# A nanobody against a DksA/TraR zinc finger protein

A tryptophan, the only one in the target, sits on a short strand among loops and helices, and together they form the site studied here. The target is a zinc finger DksA/TraR C4-type domain-containing protein from the Patescibacteria group, possibly just one domain of it. All structures and binding effects below were inferred by computation, and none was observed in an experiment.

Target: MNDYTKYKKALDTEFENLGKELSKLGIQNIEDPSSWDVKNPEMDIMGADENEVADRSEEIQIDSIILNELTVRYNNVVRALRKLKDGTYGMCEIDGKPIEEDRLQANPSARTCMEHVEQEQV

Starting nanobody: QVQLQESGGGLVQAGGSLRLSCAASGNDSIFYLSGWYRQAPGKEREFVASISYFGNTNYADSVKGRFTISRDNAKNTVYLQMNSLKPEDTAVYYCAVDDLLSSDENGYARYWGQGTQVTVSS

Structure prediction before any mutation:
């Protein structure tokens, strides 16, 4: 029964930072709030020539990659905040045992102990 | 747990305006994604507008440019300003809020208001 409050401020800060970054690149899906959709640029692709279409398509692909990485981090932070609220924070999702304290200090949103780190899913 | 109080509906002539409000109980409640839906008799409920905690908005194509969603986090209140109303906007309007930290098996809890009738006469 550890002092969970020392991680809450860091998780709140990361939630704010990730959410703001995600909001620049995407729109949170109201039917599935764990999902973010990439924003379409204001420029109208239907009227663009081949070079503009290719440049815009590449920009959307890059934004999508960044958005996906940020979404995983965001969802892990949200999940950790839920665990703090419901009293289950700090427990490995795979075996139910406590996550190592130095792992939580380095990554307060960790979902598994080091033994099961490769089983963390999105 | 969470109670939503909707207001602002009524009868209005085409071209008129209405402002809907949805207030959540509890000053300490934080709602991470909020939206408005509407349902006409005999039709499926449809999305109207959403606003994230970070202020990012999304609108159904049928209401873009006419409706504006906003939020006041200090009052836990979401607003829908409806301008240039048309008879096809006639429906019961429902407020929905997601509490991303009050999870269920799907990772969030969604709460619905009771609905407020909007009737637009031609």
């Amino acid at each position: 029964m550890n002092d969970y409050t020392k991680y809450k401020k860091a998780l709140d800060t990361e939630f704010e930072n990730l959410g703001k970054e995600l909001s620049k690149l995407g729109i949170q899906n109201i039917e599935d709030p764990s999902s973010w959709d990439v924003k379409n640029p204001e420029m109208d692709i239907m009227g663009a020539d081949e070079n503009e279409v290719a440049d815009r398509s590449e920009e959307i692909q890059i934004d999508s990659i960044i958005l996906n990485e940020l979404t995983v981090r965001y969802n892990n932070v949200v999940r950790a905040l839920r665990k703090l609220k419901d009293g289950t924070y700090g427990m490995c999702e795979i075996d139910g045992k406590p996550i190592e304290e130095d792992r939580l200090q380095a990554n307060p949103s960790a979902r598994t102990c080091m033994e099961h780190v490769e089983q963390e899913q999105v | 747990q969470v109670q939503l109080q909707e207001s602002g509906g009524g009868l209005v002539q085409a071209g008129g305006s209405l402002r809907l409000s949805c207030a959540a109980s509890g000053n300490d409640s934080i709602f991470y994604l909020s939206g408005w839906y509407r349902q006409a008799p005999g039709k499926e409920r449809e999305f109207v507008a959403s606003i994230s905690y970070f202020g990012n908005t999304n609108y159904a194509d049928s209401v873009k440019g006419r409706f504006t969603i906003s939020r006041d986090n200090a009052k836990n209140t979401v607003y829908l300003q409806m301008n240039s109303l048309k008879p096809e906007d006639t429906a019961v309007y429902y407020c929905a809020v997601d509490d991303l930290l009050s999870s269920d098996e799907n990772g969030y809890a969604r709460y619905w208001g009771q609905g407020t009738q909007v009737t637009v006469s031609s």

Residues are numbered sequentially along each chain, without an antibody numbering scheme. The site included a helix bearing F15 and E16, a loop running through I30 and P33, the strand residue W36, and a helix bearing L81, R82 and K85. The nanobody faced these with its three binding loops, CDR1, CDR2 and CDR3. Each design was made from the best one so far, called the working design, and compared with it.

## The two helices and the I30 loop

The first design was G35L+L101D. In the binder's CDR1, G35 had no steady contact, while L101 in CDR3 lay against the target's L81 and R82. The pair was predicted to destabilize the complex. L35 only grazed the target's I30, and D101 held no steady contact. The binder's Y32 reached V78 and its N56 reached S23, but L100 left P33. Although an aspartate near arginine looks attractive, it probably could not replace leucine's nonpolar packing.

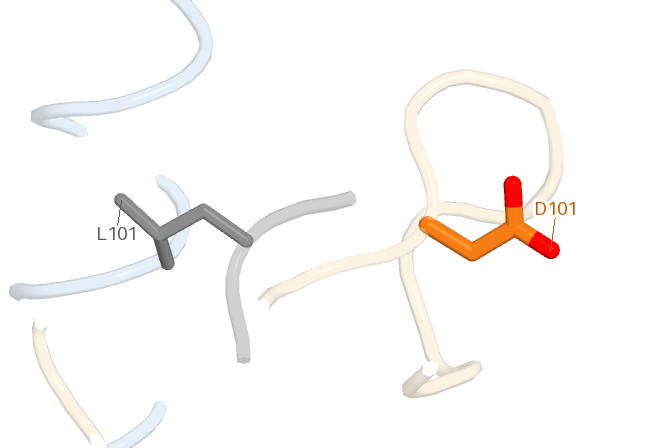
L101D, with the old binder laid onto the new pose and no target residue near enough to draw; close-ups show old side chains in gray, new ones in orange and target residues in blue. The close-ups each come from a single predicted structure, whose polar contacts are dashed; the description keeps to bonds found in a majority of the models.

Y53N+D99G changed two polar contacts. Y53 in CDR2 had rested on the target's F15 and hydrogen-bonded to E16, and D99 in CDR3 had formed a salt bridge with K85. Predicted affinity fell sharply. The model could not place this binder with confidence, so its contacts cannot be interpreted. Losing a ring on one helix and a charge pair on the other may have left too little to anchor it.

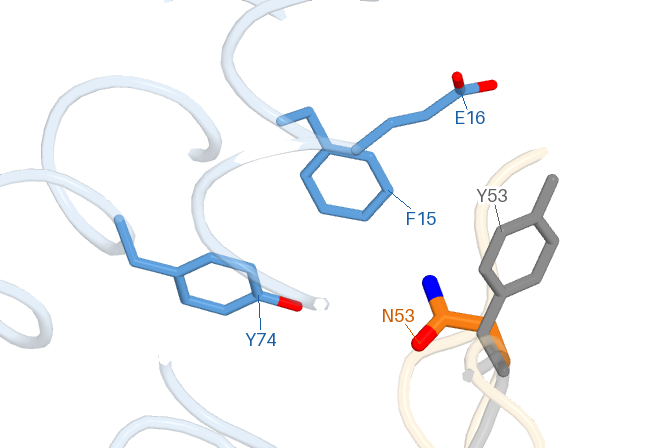
Y53N, shown with the target's F15, E16 and Y74.

Both swaps in F31L+L33F lay in CDR1. F31 had no steady partner, whereas L33 touched the target's Q28, I30 and P33. This design was expected to be a stronger binder and became the working design. L31 remained free, and F33 packed on I30 alone. Nearby, the binder's Y32 gained packing on the target's I30 and a hydrogen bond to its backbone, and the backbone of D28 bonded to K85. The benefit may have come from CDR1 settling differently as a whole.

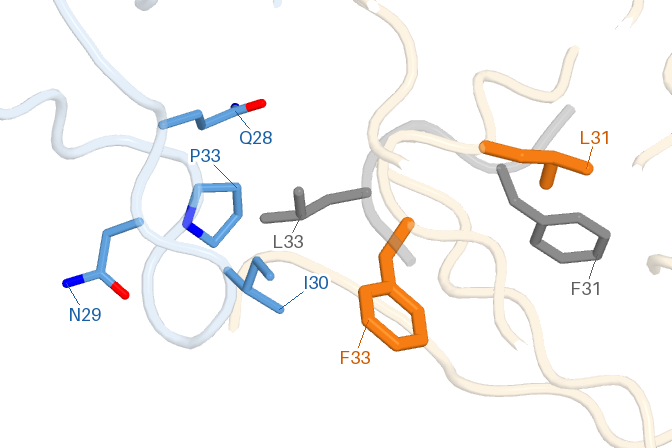
L33F and F31L, shown with the target's Q28, N29, I30 and P33.

D99N+D104E altered the acidic residues of CDR3, where D99 paired with the target's K85 and D104 had no steady contact. The swaps were predicted to destabilize the complex greatly. N99 barely reached K85, E104 found no partner, and the binder's Y32 stopped packing on the target's I30. Asparagine has nearly the shape of aspartate without its charge, so the missing salt bridge is the likeliest cause.

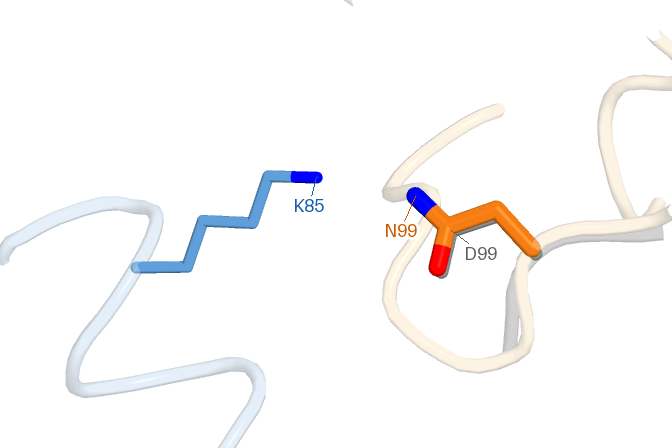
D99N, shown with the target's K85.

Next came F33I+N56L. The binder's F33 sat on the target's I30, and N56 in CDR2 just brushed I27. Predicted affinity fell. I33 still packed on I30, while L56 skimmed S23, G26, I27 and Q28. A flat ring may cover I30 better than a branched chain, or leucine may have been too exposed to help; the contacts do not decide between these.

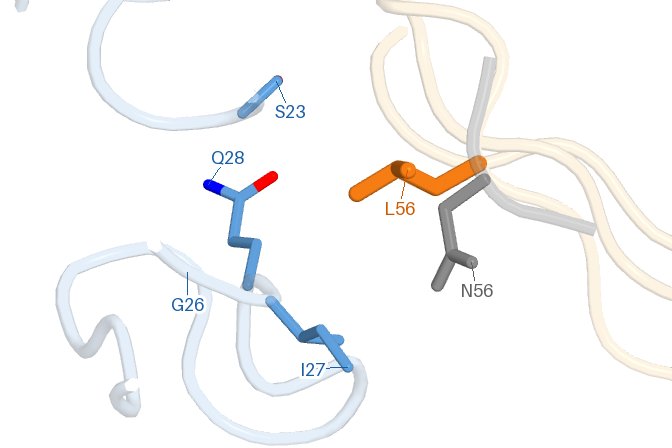
N56L, shown with the target's S23, G26, I27 and Q28.

In S50G+L101Y, the binder's S50 had no steady contact by this stage, and L101 packed against the target's L81 and R82. The result was expected to be a weaker binder. G50 touched nothing steadily, and Y101 lay on L81 and K85. In CDR1, D28 lost its packing on K85, and Y32 lost its hold on the target's I30. The larger ring may have competed with CDR1 for room near K85.

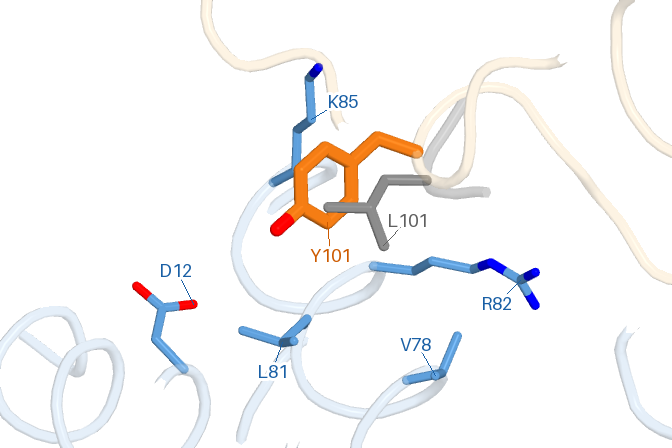
L101Y, shown with the target's D12, V78, L81, R82 and K85.

## CDR2 and the center of CDR3

Y53F+N56W changed CDR2 alone. Y53 had packed on the target's F15 and E16 and hydrogen-bonded to E16, while N56 lay at the fringe of I27. A steep fall in affinity was predicted. F53 kept only F15, and W56 spread over S23, I27 and K39, as the binder's Y32 lost its packing on the target's I30. The new surface apparently did not make up for the lost hydroxyl bond, though the tryptophan's bulk could itself have been harmful.

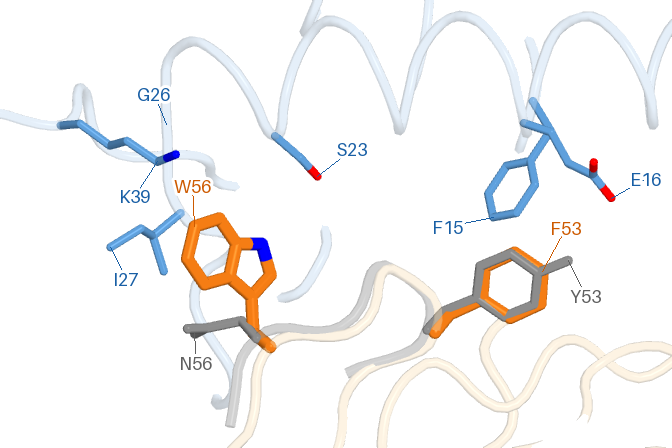
N56W and Y53F, shown with the target's F15, E16, S23, G26, I27 and K39.

N56M+L101Y again replaced the binder's N56, in light contact with I27, and L101, seated on L81 and R82. This combination was expected to be a much weaker binder. The pose shifted, with M56 on S23 and I27 and Y101 across L81, R82 and K85. The binder's Y32 bonded to Q28 in place of the target's I30 backbone, Y108 reached R82, and D28 let go of K85. Both designs carrying Y101 disturbed CDR1, which suggests that tyrosine fit poorly here.

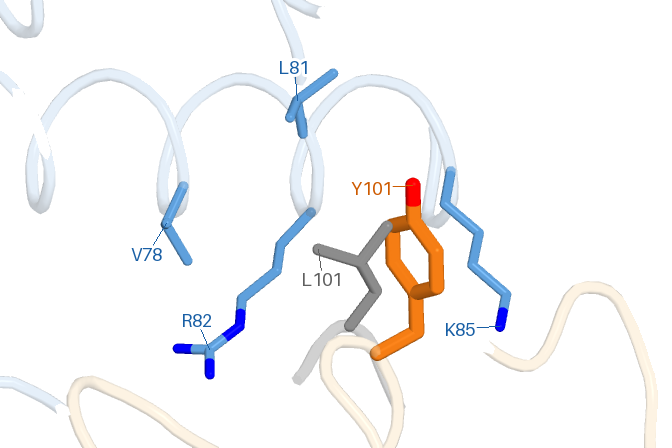
L101Y, shown with the target's V78, L81, R82 and K85.

L100I+L101P changed neighbors in CDR3. L100 had nestled among the target's F15, P33 and V78, with its backbone bonded to R82, and L101 covered L81 and R82. Predicted affinity dropped. In a shifted pose, I100 moved to K8, L81, R82 and K85, while P101 packed on V78 and L81 and took over the backbone bond. The binder's I30 left F15 for D12 and E16, Y32 bonded to D12, and D28 lost K85. Isoleucine and proline both restrict the backbone, so they probably reshaped the loop.

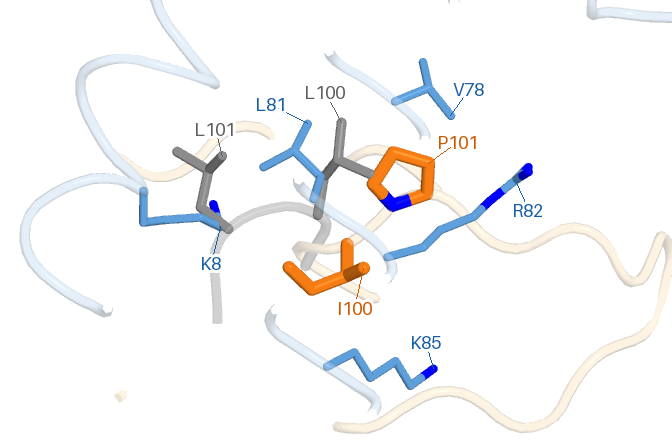
L100I and L101P, with the old binder laid onto the new pose, shown with the target's K8, V78, L81, R82 and K85.

F33I+F54L exchanged two rings for aliphatic side chains. The binder's F33 rested on the target's I30, and F54 in CDR2 lay among F15, G19, W36 and Y74. The complex was predicted to be strongly destabilized. I33 hardly touched I30, and L54 retained G19 and W36 but lost F15 and Y74. Leucine was probably too small to span this aromatic patch, although F33I may have shared the blame.

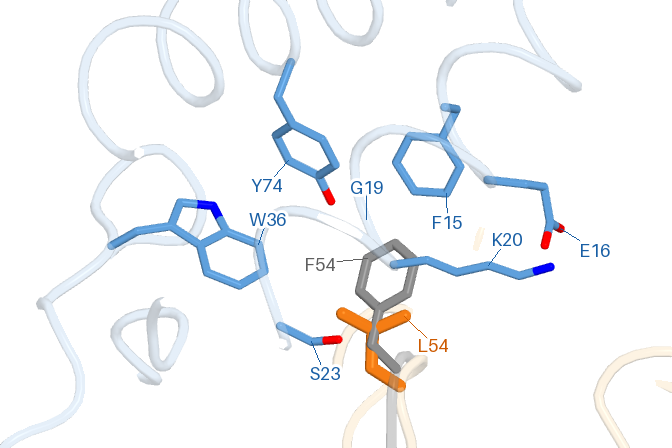
F54L, shown with the target's F15, E16, G19, K20, S23, W36 and Y74.

F54Q+D99Q put glutamine in place of the binder's F54, from that same patch, and D99, the partner of K85. Predicted affinity fell a long way. No reliable pose emerged. Glutamine offers neither a nonpolar face nor a negative charge, so it plausibly suited neither position.

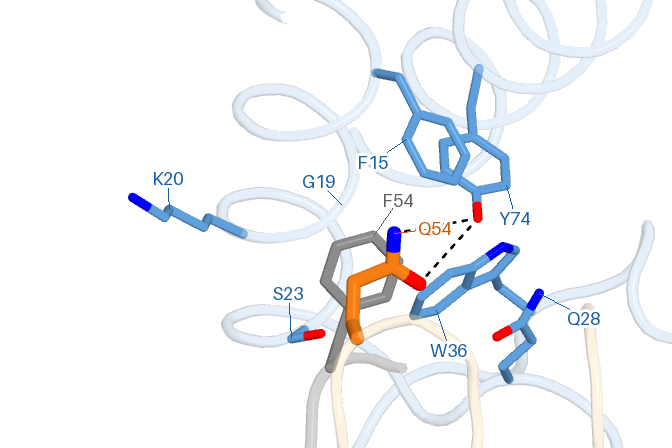
F54Q, shown with the target's F15, G19, K20, S23, Q28, W36 and Y74.

## The edges of the interface

S52T+S103G involved two binder serines: S52 in CDR2 had no steady contact, and S103 in CDR3 only brushed the target's R82. The swaps were predicted to stabilize the complex and were carried into the working design. T52 just reached the target's I30, and G103 remained in faint contact with R82. These contacts do not explain the gain, though glycine may have eased a turn in the loop.

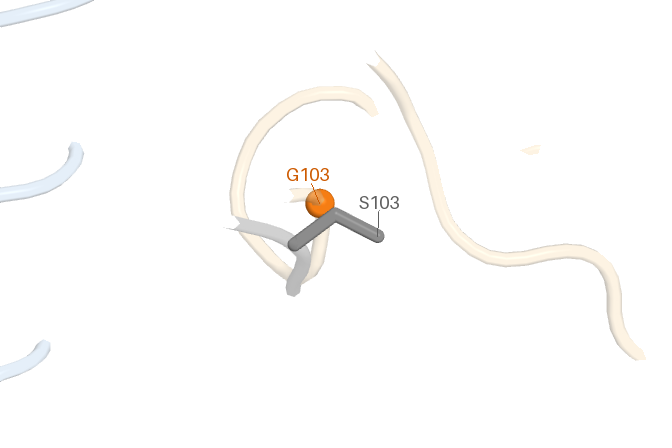
S103G, with no target residue near enough to draw.

S34M+D98H replaced binder residues in CDR1 and CDR3, neither of which touched the target steadily. Predicted affinity rose, and this became the working design. M34 still had no partner, H98 grazed the target's I30, and the binder's Y108 gained a hydrogen bond to E31. The effect was probably indirect, through loop support or the removal of a negative charge near an acidic target loop.

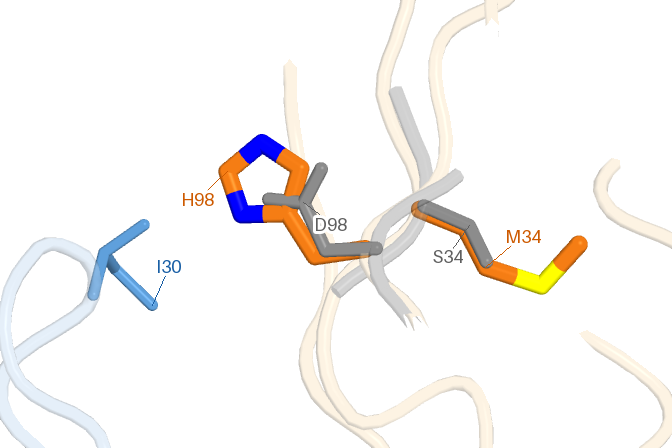
D98H and S34M, shown with the target's I30.

## The target loop from I30 to S34

N106G+Y108F lay in CDR3. N106 had skimmed the target's D32, P33, S34 and R82, while Y108 packed on E31 and P33 and hydrogen-bonded to E31. Predicted affinity was about unchanged, and the working design stayed as it was. G106 kept the same light contacts, and F108 kept the packing without the bond. The hydroxyl therefore seemed to contribute little, perhaps because water can satisfy E31 just as well.

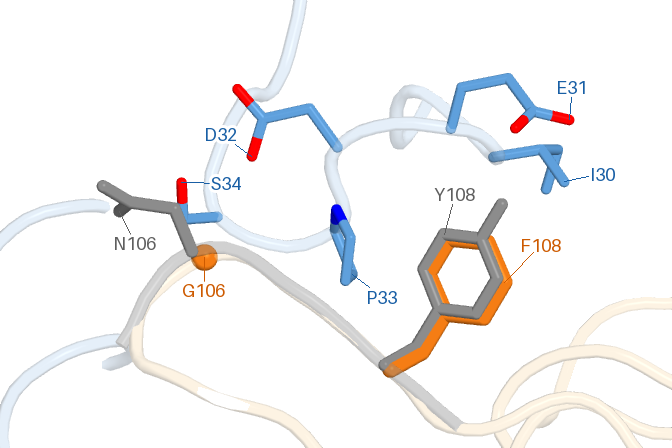
Y108F and N106G, shown with the target's I30, E31, D32, P33 and S34.

I30W+Y32S changed CDR1. The binder's I30 had touched the target's F15, and Y32 had packed on the target's I30 and P33 while bonding to the I30 backbone. This design was expected to be a far weaker binder. W30 reached D12 and F15, and F54 regained contact with W36, but S32 barely met Q28 and P33. Serine probably left the loop's nonpolar surface uncovered, though crowding by tryptophan cannot be excluded.

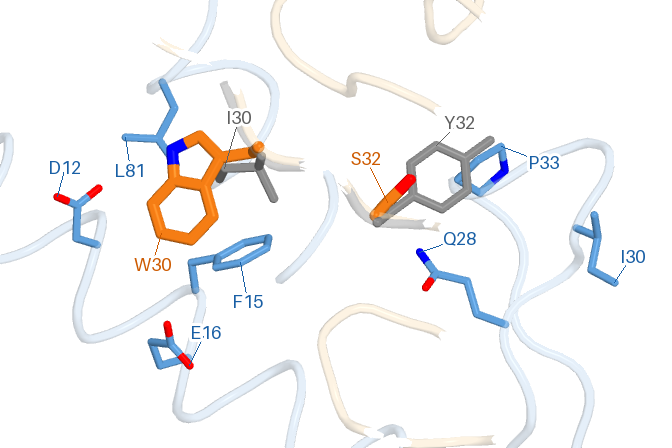
I30W and Y32S, shown with the target's D12, F15, E16, Q28, I30, P33 and L81.

Y32F+Y108F removed the hydroxyls of two binder tyrosines. Y32 had bonded to the target's I30 backbone and Y108 to E31, and both packed against that loop. Little change in affinity was predicted, so the swaps were not carried forward. The hydrogen bonds disappeared, but F32 stayed on I30 and P33, and F108 on E31 and P33. At both positions the ring appeared to matter more than the hydroxyl.

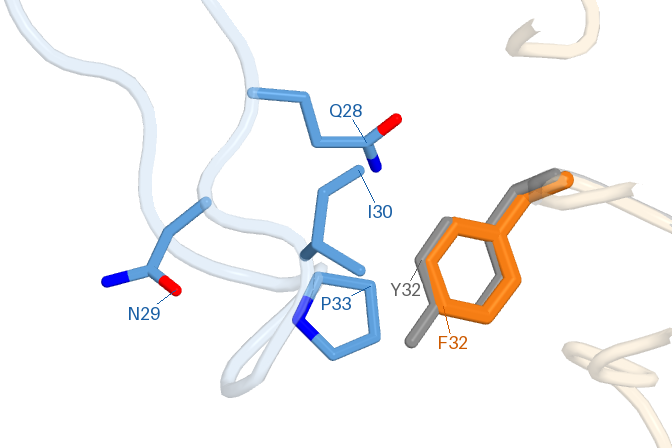
Y32F, shown with the target's Q28, N29, I30 and P33.

## The whole interface

The best design carried F31L+L33F+S34M+S52T+D98H+S103G. It was expected to be a much stronger binder than the starting nanobody, and its interface was modelled with confidence.

Final nanobody: QVQLQESGGGLVQAGGSLRLSCAASGNDSILYFMGWYRQAPGKEREFVASITYFGNTNYADSVKGRFTISRDNAKNTVYLQMNSLKPEDTAVYYCAVHDLLSGDENGYARYWGQGTQVTVSS

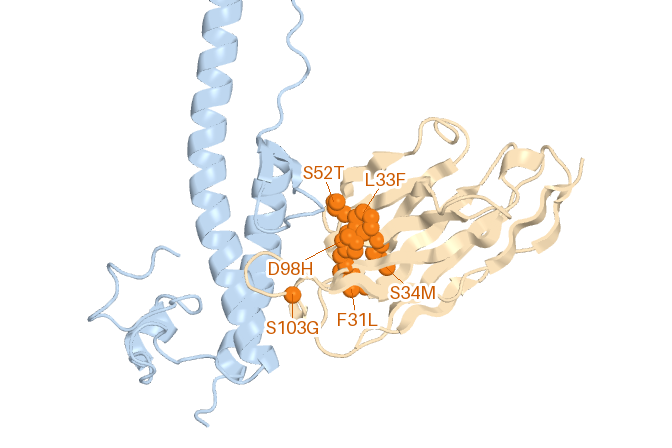
The final complex, with the target in pale blue, the binder in pale orange and side chains that differ from the start as orange spheres.

Because swaps came in pairs, the preferences at single positions remain inferences. On the target's F15 helix, the predictions favored nonpolar cover from the binder's I30, a tyrosine at 53 to bond with E16, and a phenylalanine at 54, which finally lay on F15, E16, G19 and K20. On the target's I30 and P33 loop, they favored rings at binder positions 32, 33 and 108, with tyrosine or phenylalanine serving about equally at 32 and 108.

Along the target's basic helix, the predictions favored aspartate at binder position 99 for K85 and leucines at 100 and 101. In the final model, the binder's E105 also formed salt bridges with R79 and R111, S102 and the D28 backbone bonded to K85, and the CDR3 backbone bonded to R82.

The predictions disfavored designs that neutralized D99, shrank the rings at 32, 33, 53 or 54, placed large nonpolar residues at 56, or put aspartate, tyrosine or proline at 101. They favored keeping these main contacts and making modest changes beside them.